Researcher: The target is Protein hit: MHCAENCIFCKIIAGDIPSAKVYEDEHVLAFLDISQVTKGHTLVIPKTHIENVYEFTDELAKQYFHAVPKIARAIRDEFEPIGLNTLNNNGEKAGQSVFHYHMHIIPRYGKGDGFGAVWKTHADDYKPEDLQNISSSIAKRLASS

The starting minibinder is: QSVLSRYARYLPELYEWLKRLFAQKGVEDPKILEAIFDFLARRAAFNADDPAEFKRLFRRDAERLPAMFPN

Co-folded model of the target and the binder:
């Protein structure tokens, strides 16, 4: 498996830095985030070092994502949260602080629990034709890849 | 520019402090210490509004880590 020498998550995978592990298989490691934004806040990472969502192959994505629902159900059953967020930040400007792909699983316990997502909408800037043009542009990129 | 550049002048002091903190557990490998340092510094920089908060967040998170290493 590919590792990066200066990556803290690669060192956790190797056992050089300890973690509070919750799940492990051939391709995936999950362990508690030390900040515990909410109780049970967990990180799910591939053992292969990829920096962000853009670097997944189809095969790695299948090997990785199967663990996410399993872990989410275990957290649900243990802590009985009222909801749950999954969050992955890709790029420093989007809030990524470790450049090894990781998905946060953040159980929710109500208003003021420690997590907040703020969405400012810009719907009034877009007419139906604008949305059609945007969707067509993305679809064209996918067809040519 | 990275979020770390805003706090660059504080990094050498915090690294030396981190080295002393982990020495009590026998963790002296520079590659391990540098990985921990980079992790802590980036998390603190992302969340801090000023240098006092940056240093406080760094130290708070750092002090929780050594207990996870075996004796």

Modeller: All structures and binding effects here are computed predictions, not experimental findings.

Researcher: Binder residues P12 and E13 in helix 1 and R59 in helix 3 have no steady contact with the target. Does P12D/E13K/R59M make a weaker binder?

Modeller: Not weaker, just about equivalent in the prediction, so the starting design stays. The new side chains don't engage the target either, which probably explains why the charge changes matter little.

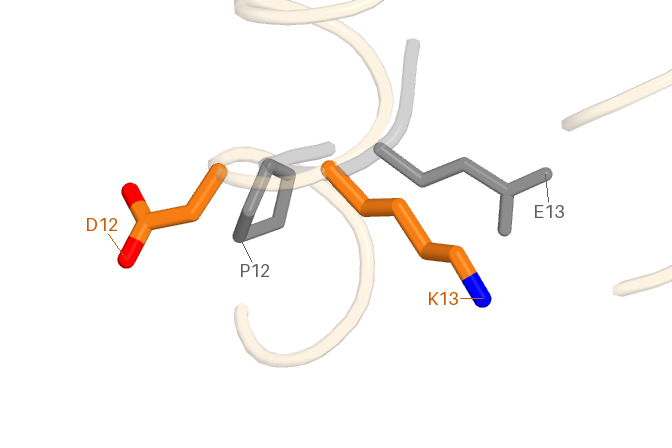
P12D/E13K, with old side chains gray and new ones orange; target residues, blue in close-ups, are too distant to appear here. Here and below, any dashes link polar atoms that lie close in one sampled model; only those that persist from model to model count as bonds in the text.

Researcher: In binder helix 2, I36 rests on target I17, and F39 on target I8, I34 and V98. Binder Q1 grazes target K93. Which way does Q1H/I36Y/F39Y shift affinity?

Modeller: Downward; predicted affinity drops, and no reliable bound arrangement emerges. Added bulk or a hydroxyl may fit poorly on that hydrophobic surface, but neither tyrosine can be singled out from this design.

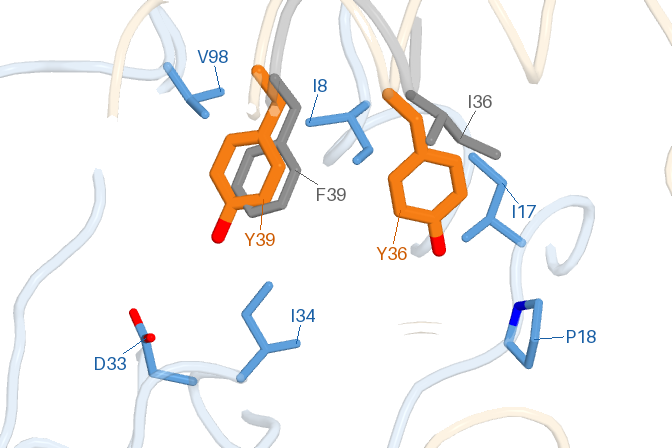
I36Y/F39Y with target I8, I17, P18, D33, I34 and V98.

Researcher: Binder R42, in helix 2, forms a salt bridge with target E92 and lies against S97 and F99. Binder S2 brushes target E92, and binder I32 meets target I17. Does binding drop with S2K/I32H/R42W?

Modeller: Yes, it drops steeply in the model, leaving the binder's placement uncertain. Tryptophan cannot keep the salt bridge and histidine is more polar than isoleucine; both could contribute.

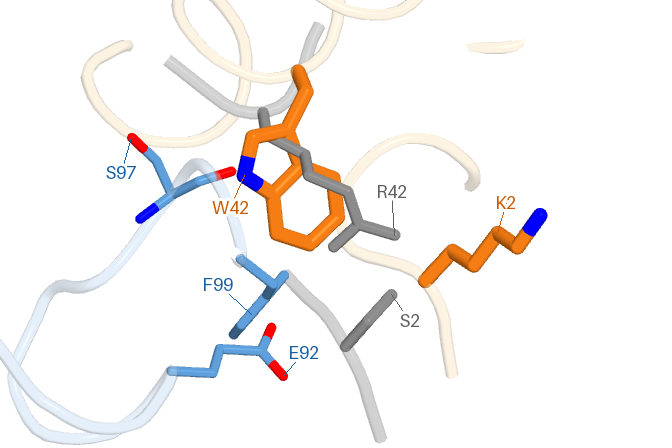
S2K/R42W with target E92, S97 and F99.

Researcher: What verdict would you give I32K/R42K/F46Y? It changes binder I32 and R42 again, plus F46, which sits against target G95.

Modeller: Very unfavourable; predicted binding falls far, with no dependable pose. Lysine keeps arginine's charge but lacks its flat guanidinium group, and at binder position 32 it puts charge beside a hydrophobic partner. Either might hurt, as might the tyrosine.

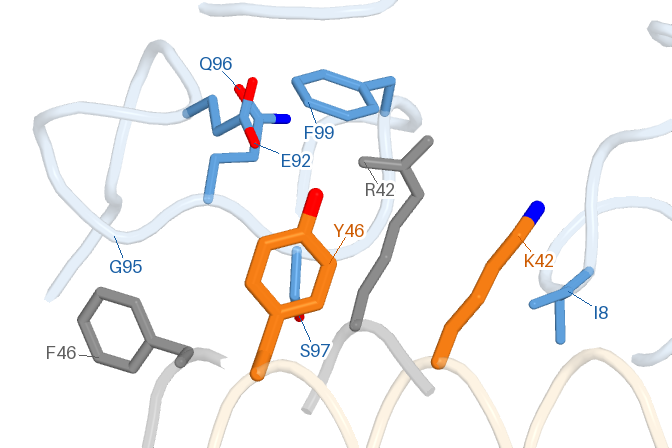
R42K/F46Y with target E92, G95, S97 and F99.

Researcher: Is R20K/A41S/F46L better, worse or the same as the best design so far? Of these binder residues, only F46 steadily touches the target, at G95.

Modeller: Better, by prediction, and all three mutations carry forward. Binder L46 reaches target S97 as well as G95, while binder K20 and S41 make no steady contact. The smaller leucine may settle more easily against that loop, though its effect isn't isolated.

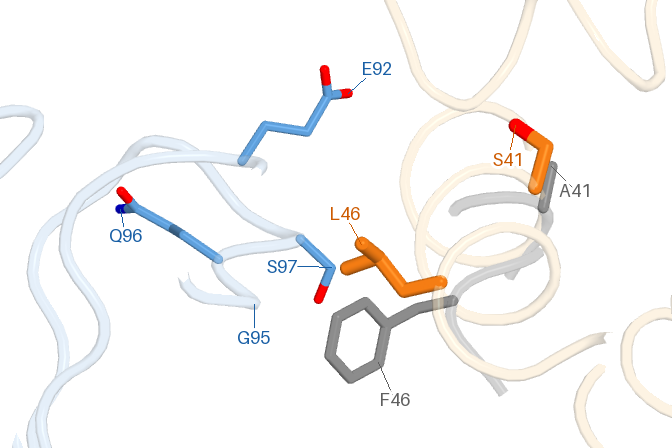
A41S/F46L with target E92, G95, Q96 and S97.

Researcher: Binder F39 covers target I8, I34 and V98; binder R43 pairs with target D33 and hydrogen-bonds to S35; binder M68 meets target P18 and S19. Does F39D/R43Q/M68L weaken or strengthen the association?

Modeller: It greatly weakens the modelled association, and the new contacts can't be trusted. Likely costs are a carboxylate on a hydrophobic patch and the loss of arginine's charge.

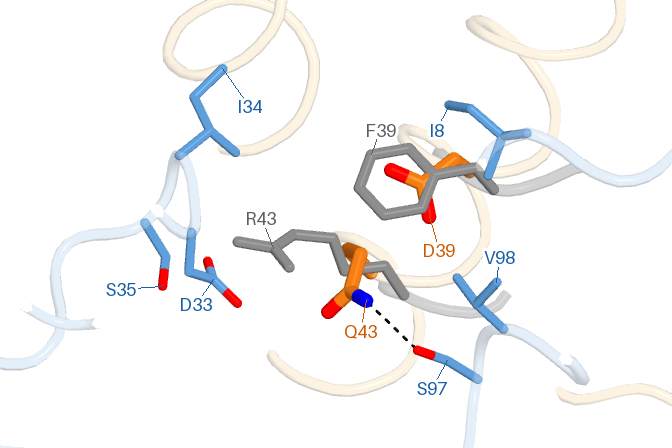
F39D/R43Q with target I8, D33, I34, S35 and V98.

Researcher: Binder V3 touches target E92 and makes a backbone hydrogen bond to it. Binder K31 pairs with target E5, and binder F69 lies on target I17 and P18. Is V3K/K31Y/F69M a weaker binder?

Modeller: Yes, it is predicted to be much weaker, without a clear binding mode. Giving up a salt bridge and aromatic packing together may be too costly.

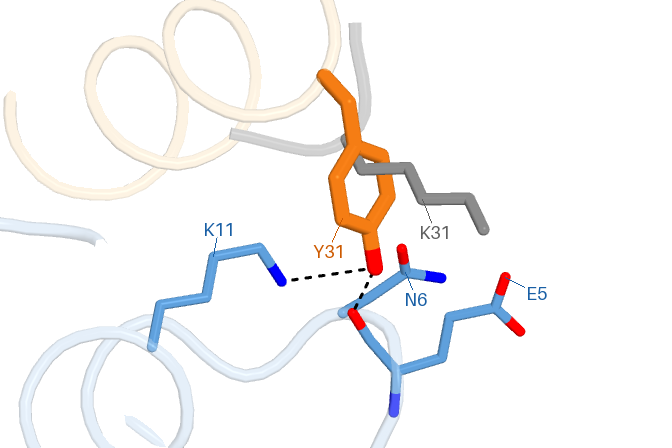
K31Y with target E5, N6 and K11.

Researcher: Predict the direction for Q1M/R42M/L65Y. Binder Q1 skims target E92 and K93, binder R42 bridges to target E92, and L65 in binder helix 3 touches target I34.

Modeller: Downward; affinity is expected to drop. Binder M1 still only skims, and Y65 adds contacts with target I8 and I17. Binder M42 lies against target E92, S97 and F99 without the salt bridge, suggesting that packing doesn't replace that charge pair.

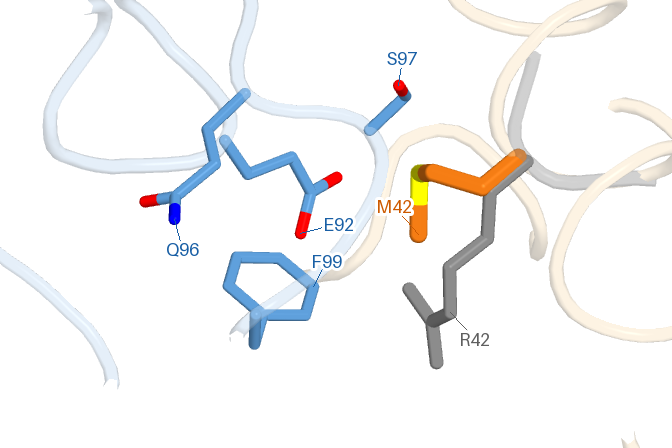
R42M with target E92, Q96, S97 and F99.

Researcher: A35 in binder helix 2 nestles against target I8 and K11. In the binder's loops, S2 grazes target E92 and F69 meets target I17 and P18. Judge S2K/A35Y/F69W: does binding drop?

Modeller: Yes, computed binding drops sharply, and no convincing complex forms. Tyrosine may be too large for the alanine's space, although the other mutations could share the blame.

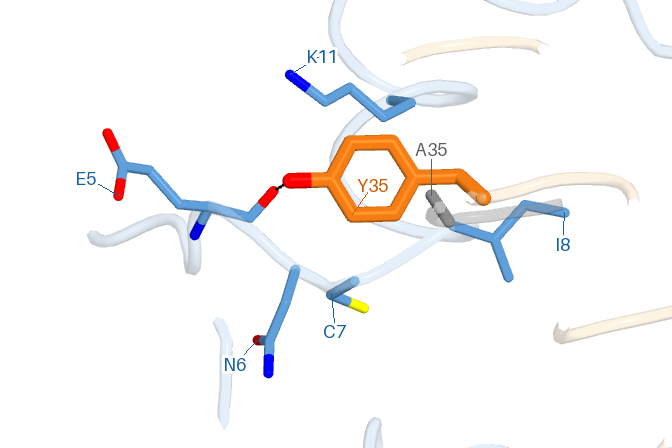
A35Y with target N6, C7, I8 and K11.

Researcher: What is your verdict on K31M/A35Q/L65E? The old residues contact target E5, the I8 and K11 pair, and I34, respectively.

Modeller: Strongly unfavourable; predicted binding goes far down, and the pose is unresolved. Methionine cannot form the salt bridge, and two polar side chains would face isoleucines, plausibly a poor match.

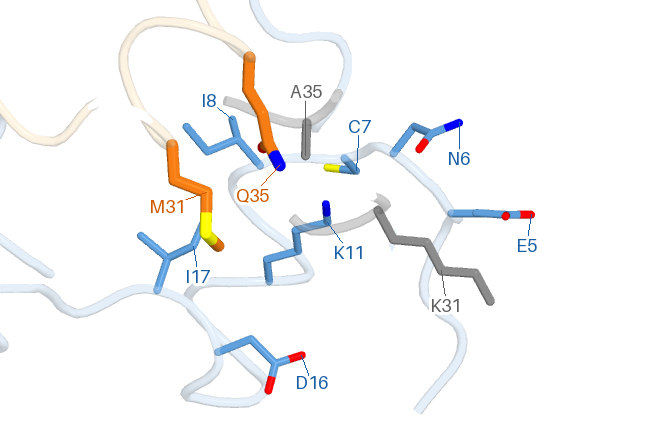
K31M/A35Q with target E5, I8, K11 and I17.

Researcher: Binder V3 holds target E92, binder F39 covers the hydrophobic patch, and binder K55 has no steady partner. Is V3A/F39Y/K55R better, worse or the same?

Modeller: About the same in the model, so it isn't kept. Binder Y39 retains target I8, I34 and V98, while binder A3 only brushes target E92 and binder R55 stays unengaged. Binder D61 gains target I34, and binder R43 loses its hydrogen bond to target S35. Tyrosine seems tolerable here, which casts suspicion on I36Y in the earlier design.

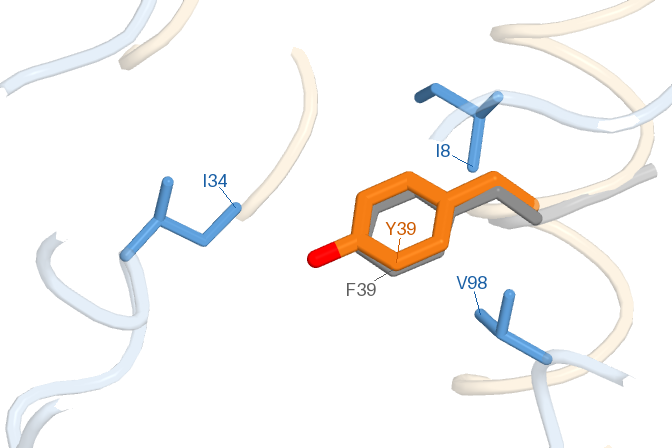
F39Y with target I8, I34 and V98.

Researcher: K31T/A35L/L65S revisits the binder positions touching target E5, I8, K11 and I34. Does it weaken or strengthen the association?

Modeller: It weakens the predicted association. Binder T31 loses target E5, binder S65 scarcely reaches target I34, and binder L35 keeps target K11 but trades I8 for N6. Binder R42 also slips off target F99. The lost charge pair and thinner hydrophobic packing probably add up.

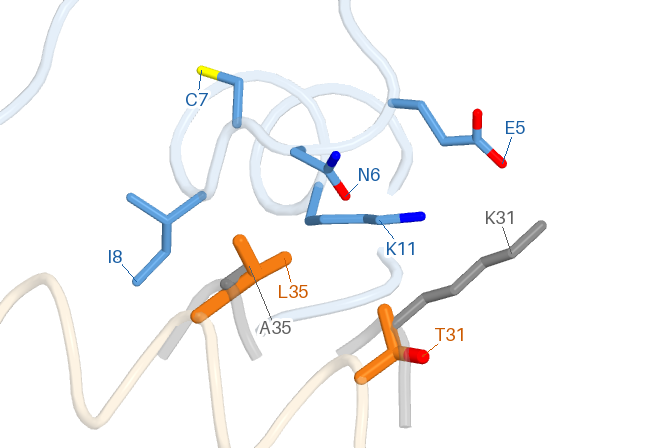
K31T/A35L with target E5, N6, I8 and K11.

Researcher: Does I32W/A35S/R42Q make a weaker binder? These helix 2 positions contact target I17, then I8 and K11, then E92, S97 and F99.

Modeller: Yes, a far weaker one by prediction, with no trustworthy placement. Glutamine lacks the charge to pair with target E92, and tryptophan may crowd target I17, but the effects can't be separated.

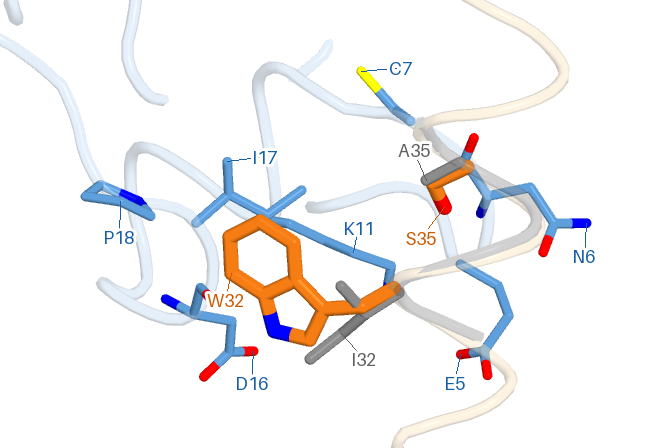
I32W/A35S laid onto the earlier design's pose, with target K11, D16, I17 and P18.

Researcher: Binder K31 and R43 form salt bridges with target E5 and D33, and binder L46 touches target G95 and S97. Which way does K31E/R43T/L46Q move affinity?

Modeller: Neither way; predicted affinity is about unchanged, and the best design so far stays. Binder E31 now pairs with target K11. Binder Q46 touches target G95 and hydrogen-bonds to the backbone of E92 and Q96, while binder I32 gains target D16. These gains may offset the losses: binder T43 merely grazes target S97, and binder R42 loses its salt bridge.

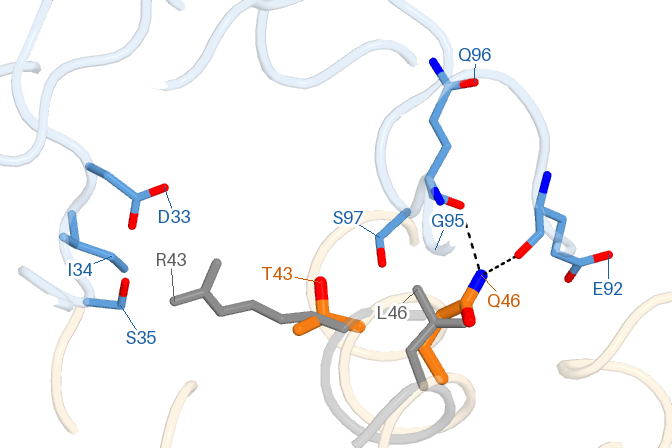
R43T/L46Q with target D33, S35, E92, G95, Q96 and S97.

Researcher: Binder I36 leans on target I17, while the two arginines pair with target E92 and D33. Does binding drop with I36F/R42M/R43Y?

Modeller: Yes, modelled binding drops heavily, and the geometry is uncertain. Removing both positive charges opposite those acidic residues is a plausible cause, perhaps compounded by the bulkier phenylalanine.

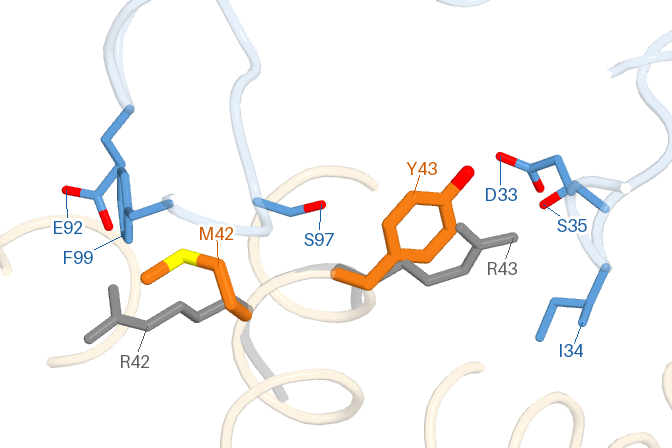
R42M/R43Y laid onto the earlier design's pose, with target D33, S35, E92 and F99.

Researcher: Binder I32 and F69 share target I17, the latter also touching P18, and binder A35 adjoins target I8 and K11. What verdict does I32W/A35F/F69N get?

Modeller: Very unfavourable; expected binding plunges, with no settled pose. Two large rings may overcrowd the face of helix 2, while asparagine offers little hydrophobic packing.

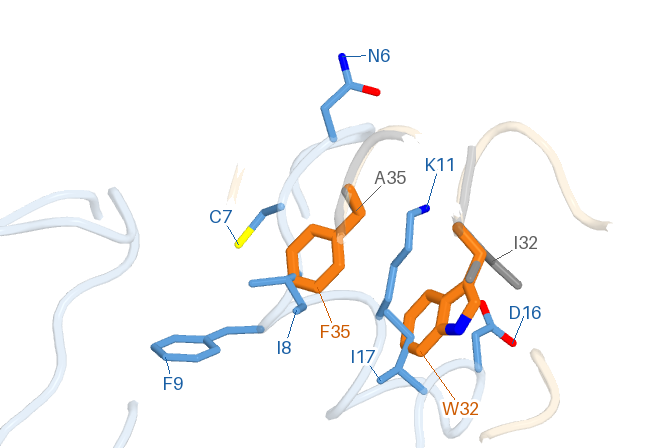
I32W/A35F laid onto the earlier design's pose, with target I8, K11, D16 and I17.

Researcher: Binder V3 contacts target E92, whereas binder K19 in helix 1 and P66 in helix 3 have no steady partners. Is V3I/K19E/P66Y better, worse or the same as the best design so far?

Modeller: Far better in the prediction, so these mutations are kept. Binder I3 preserves the packing and backbone hydrogen bond with target E92; binder E19 and Y66 remain unengaged. Binder D61 replaces L65 against target I34, and binder M68 gains target A20. Removing a proline might let helix 3 sit better, but the contacts don't explain so large a gain, and no mutation is isolated.

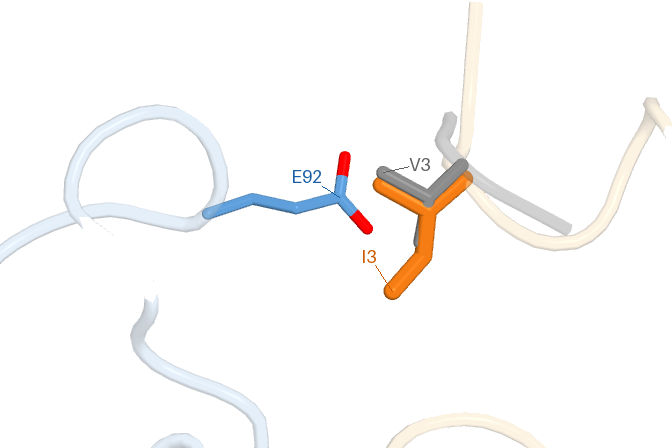
V3I with target E92.

Researcher: Which design is best overall?

Modeller: The one carrying V3I/K19E/R20K/A41S/F46L/P66Y, predicted to bind far better than the start, with a confidently modelled interface: QSILSRYARYLPELYEWLEKLFAQKGVEDPKILEAIFDFLSRRAALNADDPAEFKRLFRRDAERLYAMFPN

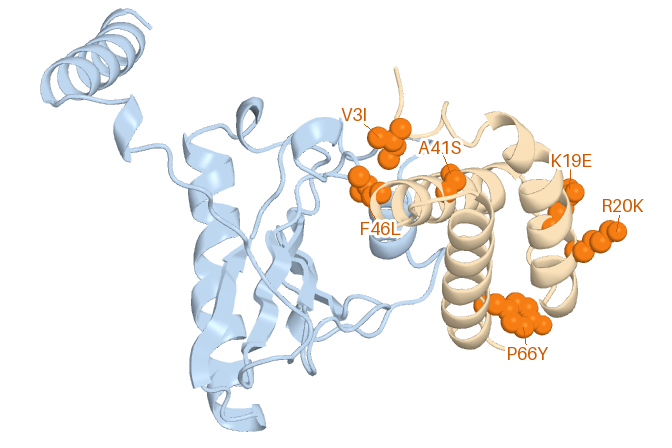
The final complex, target pale blue and binder pale orange, with side chains that differ from the start as orange spheres.

Researcher: What does this target want from a binder?

Modeller: The predictions favour a hydrophobic face on binder helix 2: aliphatic I32 and I36 against target I17, small A35 against target I8 and K11, and phenylalanine or tyrosine at 39 over target I8, I34 and V98. Binder M68 and F69 extend that packing across target I17 to A20.

Around it, they favour binder K31, R42 and R43 opposite target E5, E92 and D33, although another polar network does about as well. The best design also has aliphatic residues at binder positions 3 and 46, beside target E92 and G95, and no proline at 66.

They disfavour bulk at binder positions 32, 35 and 36, charge on the hydrophobic face, and replacing R42 or F69. Because the mutations come in groups, each preference remains an inference.